Scientist: The target is a DUF3240 domain-containing protein from Methylophaga: MKCLLALIVKPSLEAALSDWLLLHPQIDGFTSQLASGHGAGHAMSISEQVEGQRKQMIYWVELDDERVKTVLDGLSSSFAGAEIHYWQLPLSASGIIR

The starting antibody Fv, with heavy (HC) and light (LC) chains each numbered sequentially, is: VH: EVQLVESGGGLVQPGGSLRLSCVASGFTFRNYRMNWVRQAPGKGLEWLSYISGKGDVKYYADSVKGRFTISRDNAKNSMYLQMNSLRAEDTAVYYCVRELRIRIGGNAILLMDSWGQGTLVTVSS VL: DIVMTQSPLSLPVTPGEPASISCRSSQSLLGKGHYWLDWYLQKPGQSPQLLIYLASNRFSGVPDRFSGSGSGTDFTLKISRVEAEDVGVYYCMQSFWAYTFGQGTRLEIK

Predicted complex (target, then binder):
């Protein structure tokens, strides 16, 4: 069964996380986007404090449920000390329209 | 010509510490993921750790996690392995290994293409 | 962890004859349409050198007599005609999740 794994990180981790995902044999691909976060989290920059919001990167990774633990364990080991929020969303269906 | 030269091996007592160095030349060091691999005398190969080109992503084998720390100084073209709480089973030749990035189709692949000559660490009372 | 098991562990060969070394992984190494399995040779007194990557691709400078094949969990390195310079220990390595080497196969001239 497939799920959608969302990874939410500081923009400063963009290069490292993107490369880590690209090199991962069990990850076929991902979609990333820049986003604005609101609420509690890591410390905000001065410009973030003035704007009242925090810049974030969201990575969307579709994978089989049984691969999620391996990916999360790898992230925990490779990015020790980084604050990476994640959501695991079940997918009722996925596919390609031709 | 790619060259990797390990140093810092020697005799150390159990529970002791040792720091290995690897000096690289012949390529743009900061662009390459690097590894430590060891080989106990008369035994097979054991991968220990890698470090990304920038040094911001690190990964360790379970056998050394918490005791060994990989690091690099790109200004000095050098990689290091700090080994703490050494045990007799850590006795080995330690290799510095570069990974070459290639593309096959749309995929990036890393290959351990260049190995140093190794430095011997002996942990003995 | 992914366990890599090689057989045989010792392989005596007559020069000019073929040799075959097997490697088995504890789980499938298929990812992104590739099998993440590499082969290395360590000649006596030397550091390991890469021979084959992604199961079947010869690395630069590796002679045509070396070939790799296999899929899933079962992989084979073949030497079509063994030469004296091929003596050493052959290792398979999975690159699917970190790295794990097989135990090695010592190829010897008999």
């Amino acid at each position: 069964m497939k799920c959608l794994l969302a990874l939410i990180v500081k923009p400063s981790l963009e290069a490292a996380l993107s490369d880590w995902l690209l090199l991962h044999p069990q990850i076929d691909g991902f979609t990333s986007q820049l986003a604005s976060g609101h609420g509690a989290g890591h410390a905000m920059s001065i410009s973030e404090q003035v704007e009242g919001q925090r810049k974030q990167m969201i990575y969307w990774v579709e994978l089989d449920d049984e691969r999620v633990k391996t990916v999360l364990d790898g992230l925990s080991s490779s990015f020790a000390g980084a604050e990476i929020h994640y959501w695991q969303l079940p997918l009722s269906a996925s596919g390609i329209i031709r | 010509e790619v060259q990797l030269v390990e140093s810092g091996g020697g005799l150390v007592q159990p529970g002791g510490s040792l720091r290995l160095s690897c000096v690289a030349s012949g390529f743009t060091f900061r662009n390459y993921r690097m590894n430590w691999v060891r080989q106990a005398p008369g035994k097979g190969l054991e991968w220990l750790s890698y470090i990304s080109g920038k040094g911001d992503v690190k990964y360790y084998a379970d056998s050394v996690k918490g005791r060994f720390t990989i690091s690099r100084d790109n200004a000095k073209n050098s990689m290091y392995l700090q080994m703490n709480s050494l045990r007799a089973e850590d006795t080995a030749v330690y290799y510095c290994v570069r990974e070459l990035r290639i593309r096959i189709g749309g995929n990036a692949i890393l290959l351990m293409d260049s190995w140093g000559q190794g430095t011997l660490v002996t942990v003995s009372s | 962890d992914i366990v890599m098991t090689q057989s045989p562990l010792s392989l005596p060969v007559t020069p000019g004859e073929p040799a075959s070394i097997s490697c088995r992984s504890s789980q499938s190494l298929l990812g992104k349409g590739h099998y993440w399995l590499d082969w290395y040779l360590q000649k006596p007194g030397q550091s390991p050198q890469l021979l084959i990557y992604l199961a079947s691709n010869r690395f630069s400078g590796v002679p045509d007599r070396f070939s790799g094949s296999g899929s899933g969990t079962d992989f084979t390195l073949k030497i079509s005609r063994v030469e004296a310079e091929d003596v050493g220990v052959y290792y398979c390595m999975q690159s699917f999740w970190a790295y794990t080497f097989g135990q090695g196969t010592r190829l010897e001239i008999k």

Colleague: Every structure and effect here comes from comparing computed predictions, not from measurement.

Scientist: Is HC Y50F/LC G31R worth pursuing for binding?

Colleague: No, it is predicted to bind far worse. Originally, HC Y50 grazes target S78 and LC G31 grazes target P25. The variant cannot be placed reliably. Arginine may crowd a spot suited to glycine, but either change could be responsible.

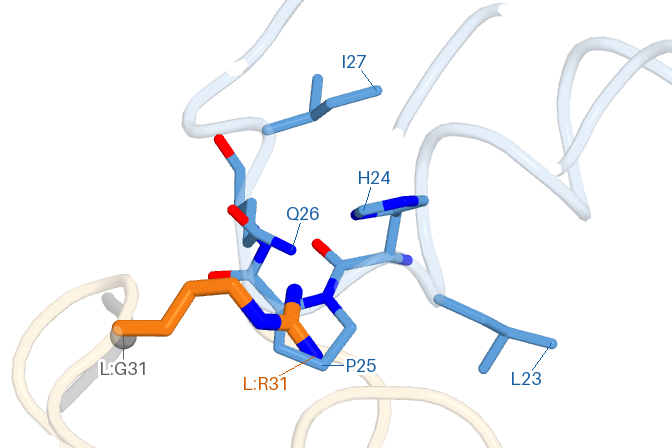
LC G31R is overlaid on the earlier pose near target P25 and Q26, with the old side chain gray, the new orange and target residues blue. The close-ups each come from a single predicted structure, whose polar contacts are dashed; the text goes by what most predictions agree on, which may be fewer bonds.

Scientist: Claim: HC R33Q/HC M112F/LC W97D binds better than the starting design. Agree or disagree?

Colleague: Disagree; predicted binding is about equal. HC 33 loses a faint contact with target L23, and HC 112 has no stable contact either way. Aspartate at LC 97 gives up tryptophan's packing against target H24, T70 and G74. New contacts elsewhere, including hydrogen bonds to target S78 and Q26, may compensate.

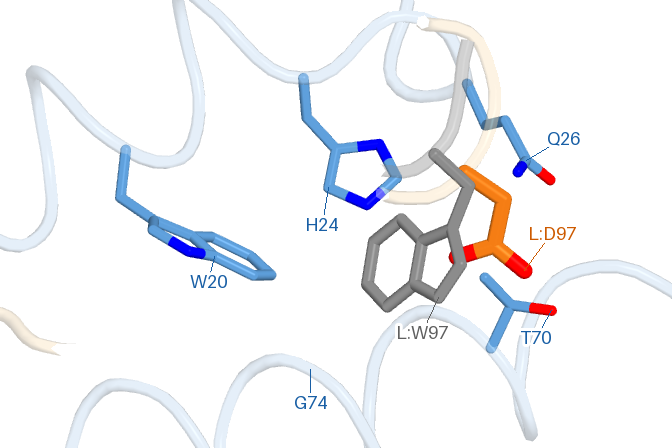
LC W97D is shown with target H24, Q26, T70 and G74.

Scientist: Where does HC R101Q/LC F96L land relative to the starting design?

Colleague: Below it, in the predictions. Leucine at LC 96 keeps the packing against target P25 and Q26. In CDR-H3, neutral glutamine cannot keep HC R101's salt bridge to target D19, the likelier cause.

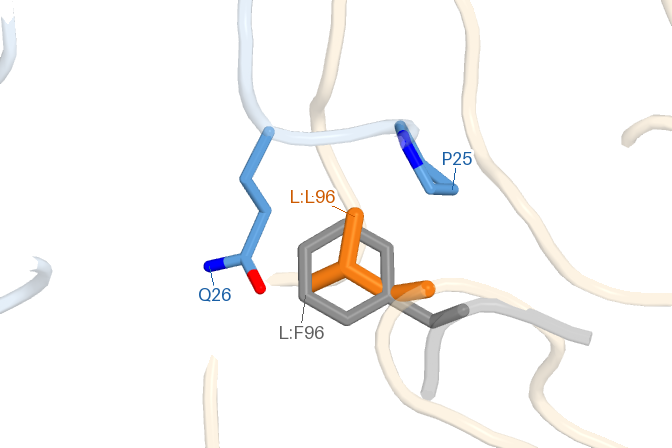
LC F96L is shown with target P25 and Q26.

Scientist: Is LC G31R/K32R/S95F worth pursuing?

Colleague: No, modelled binding is far worse, with no dependable placement. Beforehand, LC K32 hydrogen-bonds to the backbone of target L22 and H24, while LC G31 and S95 brush target P25. Three larger side chains may overcrowd that loop.

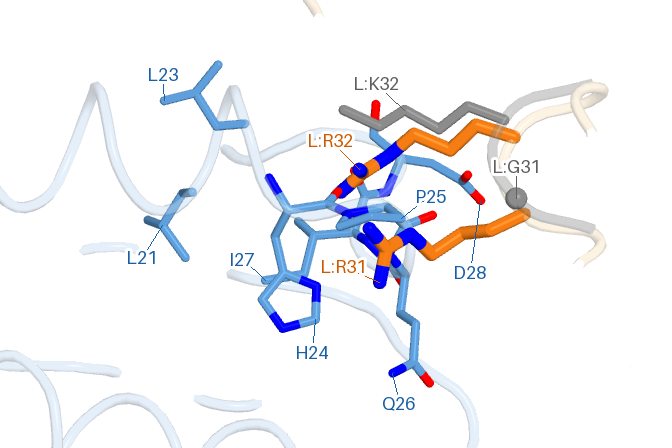
LC K32R/G31R is overlaid on the earlier pose near target H24, P25 and D28.

Scientist: Claim: HC Y59G/A108P is a better binder. Agree or disagree?

Colleague: Agree, it is predicted to bind better and becomes the working design. Where alanine only skims target L23, proline at HC 108 rests against both L22 and L23, a nonpolar match that may also stiffen CDR-H3. Glycine at HC 59 loses the packing against target S77, while HC Y50 gains a hydrogen bond to target S78. Neither change can be credited alone.

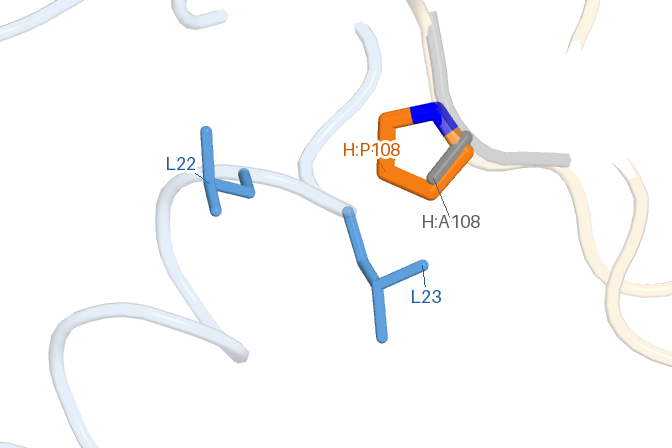
HC A108P is shown with target L22 and L23.

Scientist: Where does HC G59L/HC L110F/LC G31Y land relative to the working design?

Colleague: Far below it in predicted binding, and its position is uncertain. All three changes add bulk. HC G59 has no stable contact to lose, but the new rings might crowd target L23 beside HC 110, or target P25 beside LC 31.

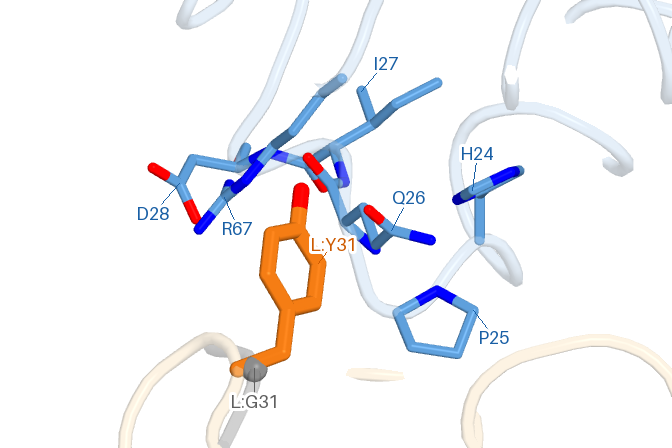
LC G31Y is overlaid on the earlier pose near target P25, Q26 and D28.

Scientist: Is HC K58Y/HC R101H/LC G31L worth pursuing?

Colleague: No, it is expected to bind far worse, and no reliable arrangement emerges. HC K58 has only slight contact with target S77 and S78 to lose. Replacing the arginine that pairs with target D19 and enlarging LC G31 are both plausible causes.

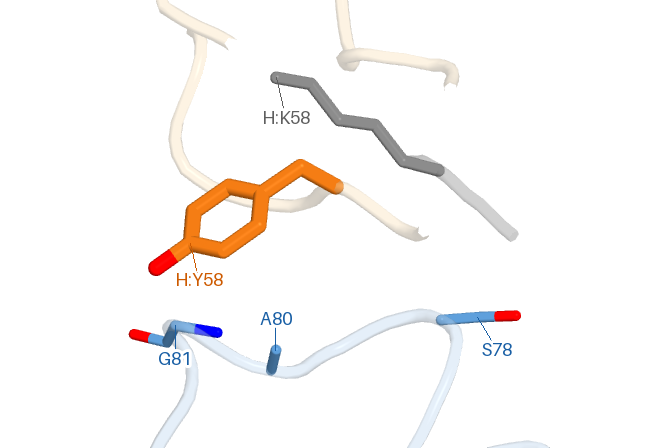
HC K58Y is shown with target S78, A80 and G81.

Scientist: Claim: HC Y50G/HC K58R/LC F96W beats the working design. Agree or disagree?

Colleague: Disagree; it is predicted to bind worse. Tryptophan at LC 96 still lies against target P25 and Q26, and HC R58 gains a backbone hydrogen bond with target S78. Glycine at HC 50 removes tyrosine's hydrogen bond to that serine, along with a ring that may support neighboring residues.

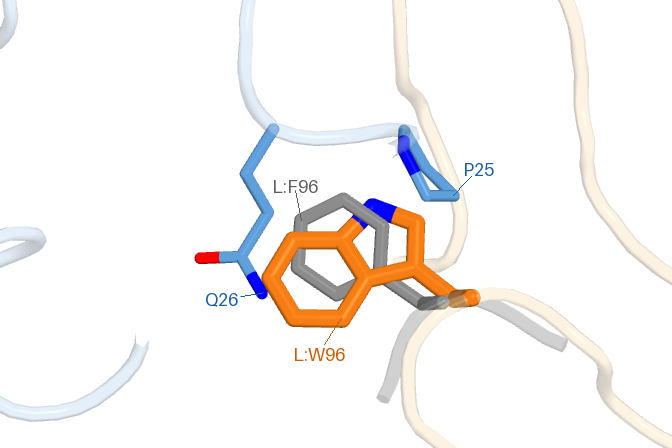
LC F96W is shown with target P25 and Q26.

Scientist: Where does LC W36D/W97L land?

Colleague: Far below the working design, as modelled. Aspartate at LC 36 scarcely reaches target P25, whose nonpolar ring suits tryptophan's flat face. Leucine at LC 97 keeps contact with target T70 but loses G74. A new hydrogen bond from LC K32 to the backbone of target I27 apparently cannot compensate.

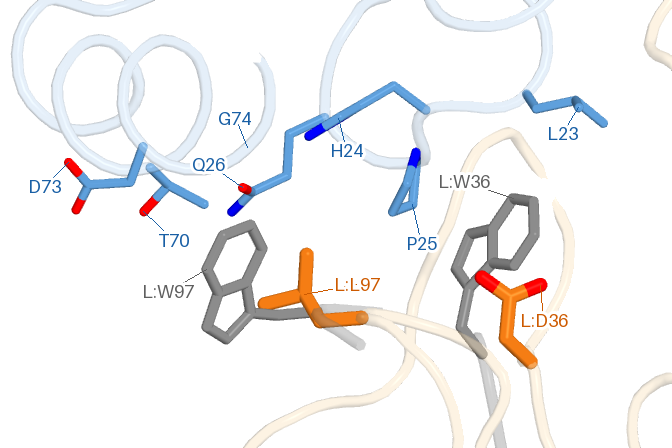
LC W36D/W97L is shown with target P25, T70 and G74.

Scientist: Is HC Y32F/LC L30V worth pursuing?

Colleague: Not for binding; the prediction is essentially unchanged, so the working design stays. Both changes are conservative, and neither position consistently touches the target before or after.

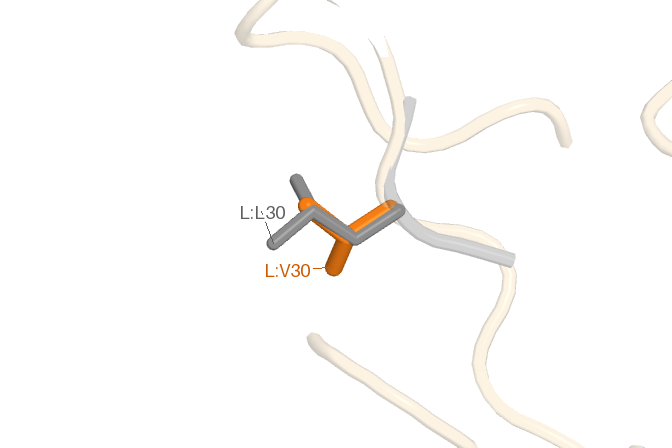
LC L30V is shown with no target residue close enough to draw.

Scientist: Claim: HC G59S/LC W36M/LC F96T is a better binder. Agree or disagree?

Colleague: Disagree; computed binding is far worse. Methionine at LC 36 still meets target P25, but threonine at LC 96 keeps little of the packing against target P25 and Q26. HC S59 only brushes target S77 and S78, and HC Y50 loses its hydrogen bond. Removing two aromatic rings around the proline probably matters.

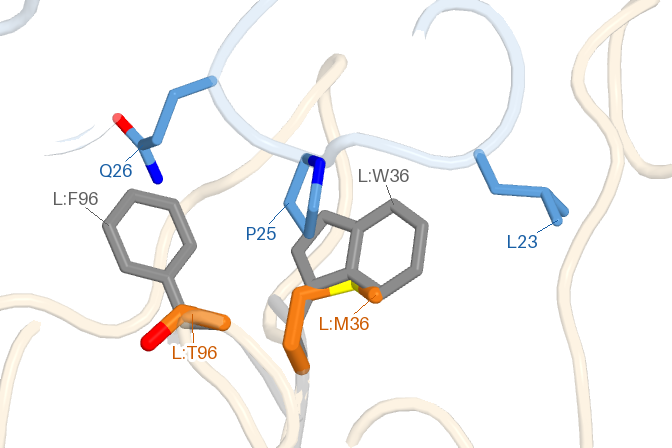
LC W36M/F96T is shown with target L23, P25 and Q26.

Scientist: Where does HC D56S/V57I/K58R land?

Colleague: Below the working design, by prediction. HC 56 stays in faint contact with target A16 and S78. Isoleucine at HC 57 adds target A16 and W20 to valine's partners, S78 and F79, and HC R58 gains a backbone hydrogen bond to target S78. These contacts don't explain the decline.

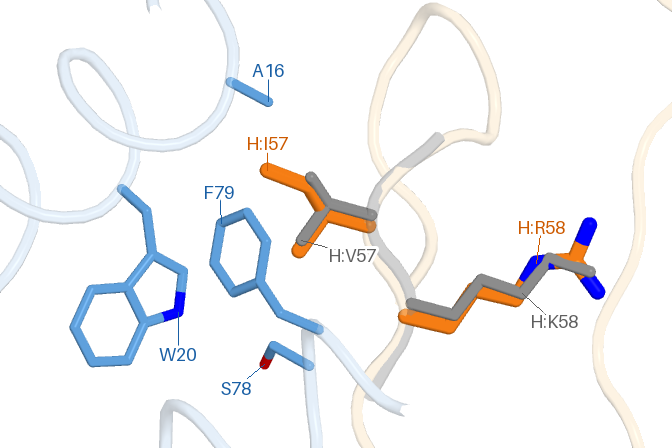
HC V57I/K58R is shown with target A16, W20, S78 and F79.

Scientist: Is HC G59H/LC W36Y worth pursuing?

Colleague: Not for binding; it is predicted to be about the same and isn't kept. Tyrosine at LC 36 preserves an aromatic face against target P25. HC H59 gains a hydrogen bond to target S78 as HC Y50 loses its own, and LC W97 loses its packing against target T70.

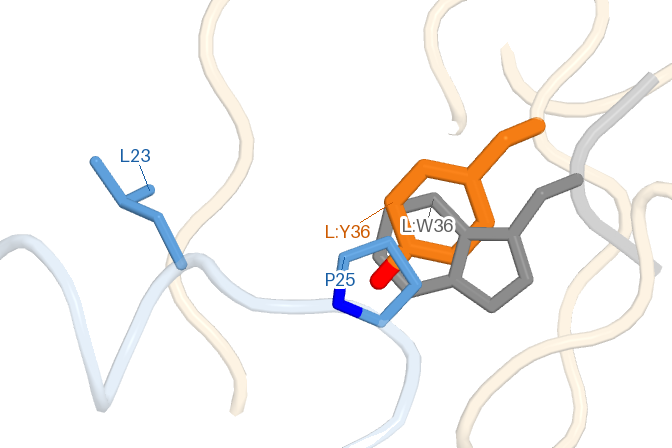
LC W36Y is shown with target L23 and P25.

Scientist: Claim: HC S52T/HC G59Y/LC W97N beats the working design. Agree or disagree?

Colleague: Agree, modelled binding improves, and all three changes carry forward. The restored HC Y59 lies against target S77, while HC 52 still has no stable contact. Asparagine at LC 97 trades packing against target T70 and G74 for light contact with Q26 and T70, and HC Y50 loses its hydrogen bond to target S78. Neither lost interaction seems essential, though the gain can't be assigned to one change.

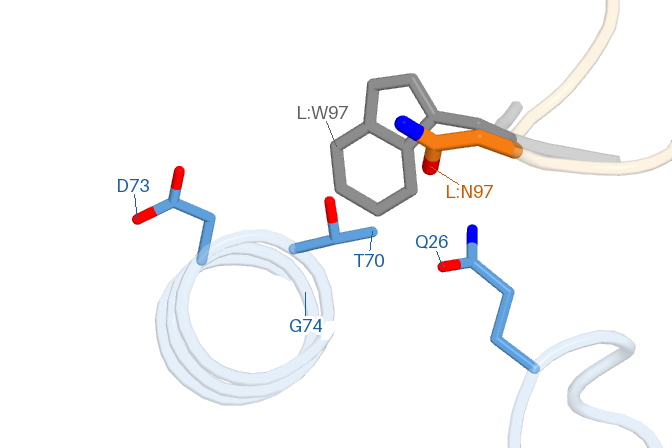
LC W97N is shown with target Q26, T70 and G74.

Scientist: Where does HC R101Q/LC N97H land relative to the new working design?

Colleague: Below it in predicted binding. Histidine at LC 97 makes fuller contact with target T70, but glutamine at HC 101 again loses the salt bridge to target D19, which probably outweighs that.

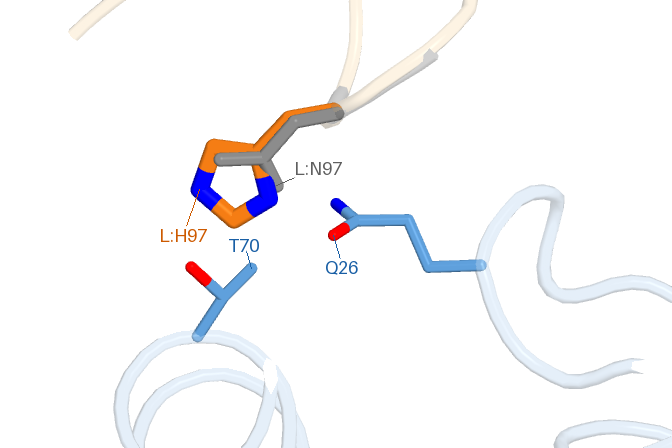
LC N97H is shown with target Q26 and T70.

Scientist: Which design is best overall?

Colleague: The one carrying HC S52T/HC A108P/LC W97N, which has a confidently modelled interface and is predicted to bind far better than the start: VH: EVQLVESGGGLVQPGGSLRLSCVASGFTFRNYRMNWVRQAPGKGLEWLSYITGKGDVKYYADSVKGRFTISRDNAKNSMYLQMNSLRAEDTAVYYCVRELRIRIGGNPILLMDSWGQGTLVTVSS VL: DIVMTQSPLSLPVTPGEPASISCRSSQSLLGKGHYWLDWYLQKPGQSPQLLIYLASNRFSGVPDRFSGSGSGTDFTLKISRVEAEDVGVYYCMQSFNAYTFGQGTRLEIK

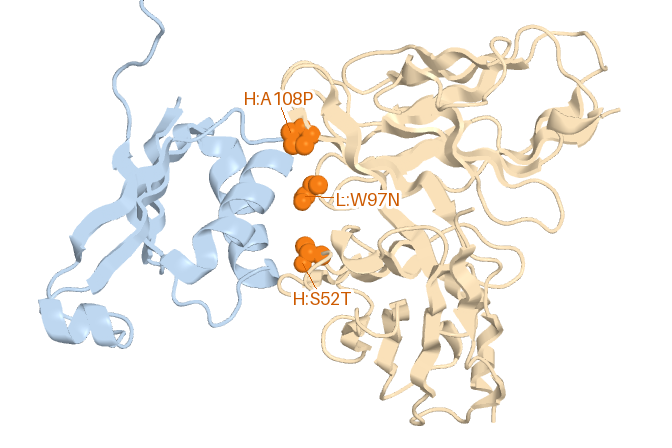
The final complex is shown with the target pale blue, the binder pale orange and side chains differing from the start as orange spheres.

Scientist: What does this target want from a binder?

Colleague: The predictions favor arginine at HC 101 for target D19, and nonpolar HC P108 and L110 against the target's L22/L23 patch. They favor aromatic rings at LC 36 and 96 around target P25, with LC K32 hydrogen-bonding to the nearby target backbone. HC V57 and Y59 cover target S77 to F79, while LC 97 can be small and polar.

They disfavor enlarging LC G31, replacing HC R101 or stripping the rings from around target P25, and extra contacts alone don't ensure a gain. Because every variant combines changes, these preferences remain inferences.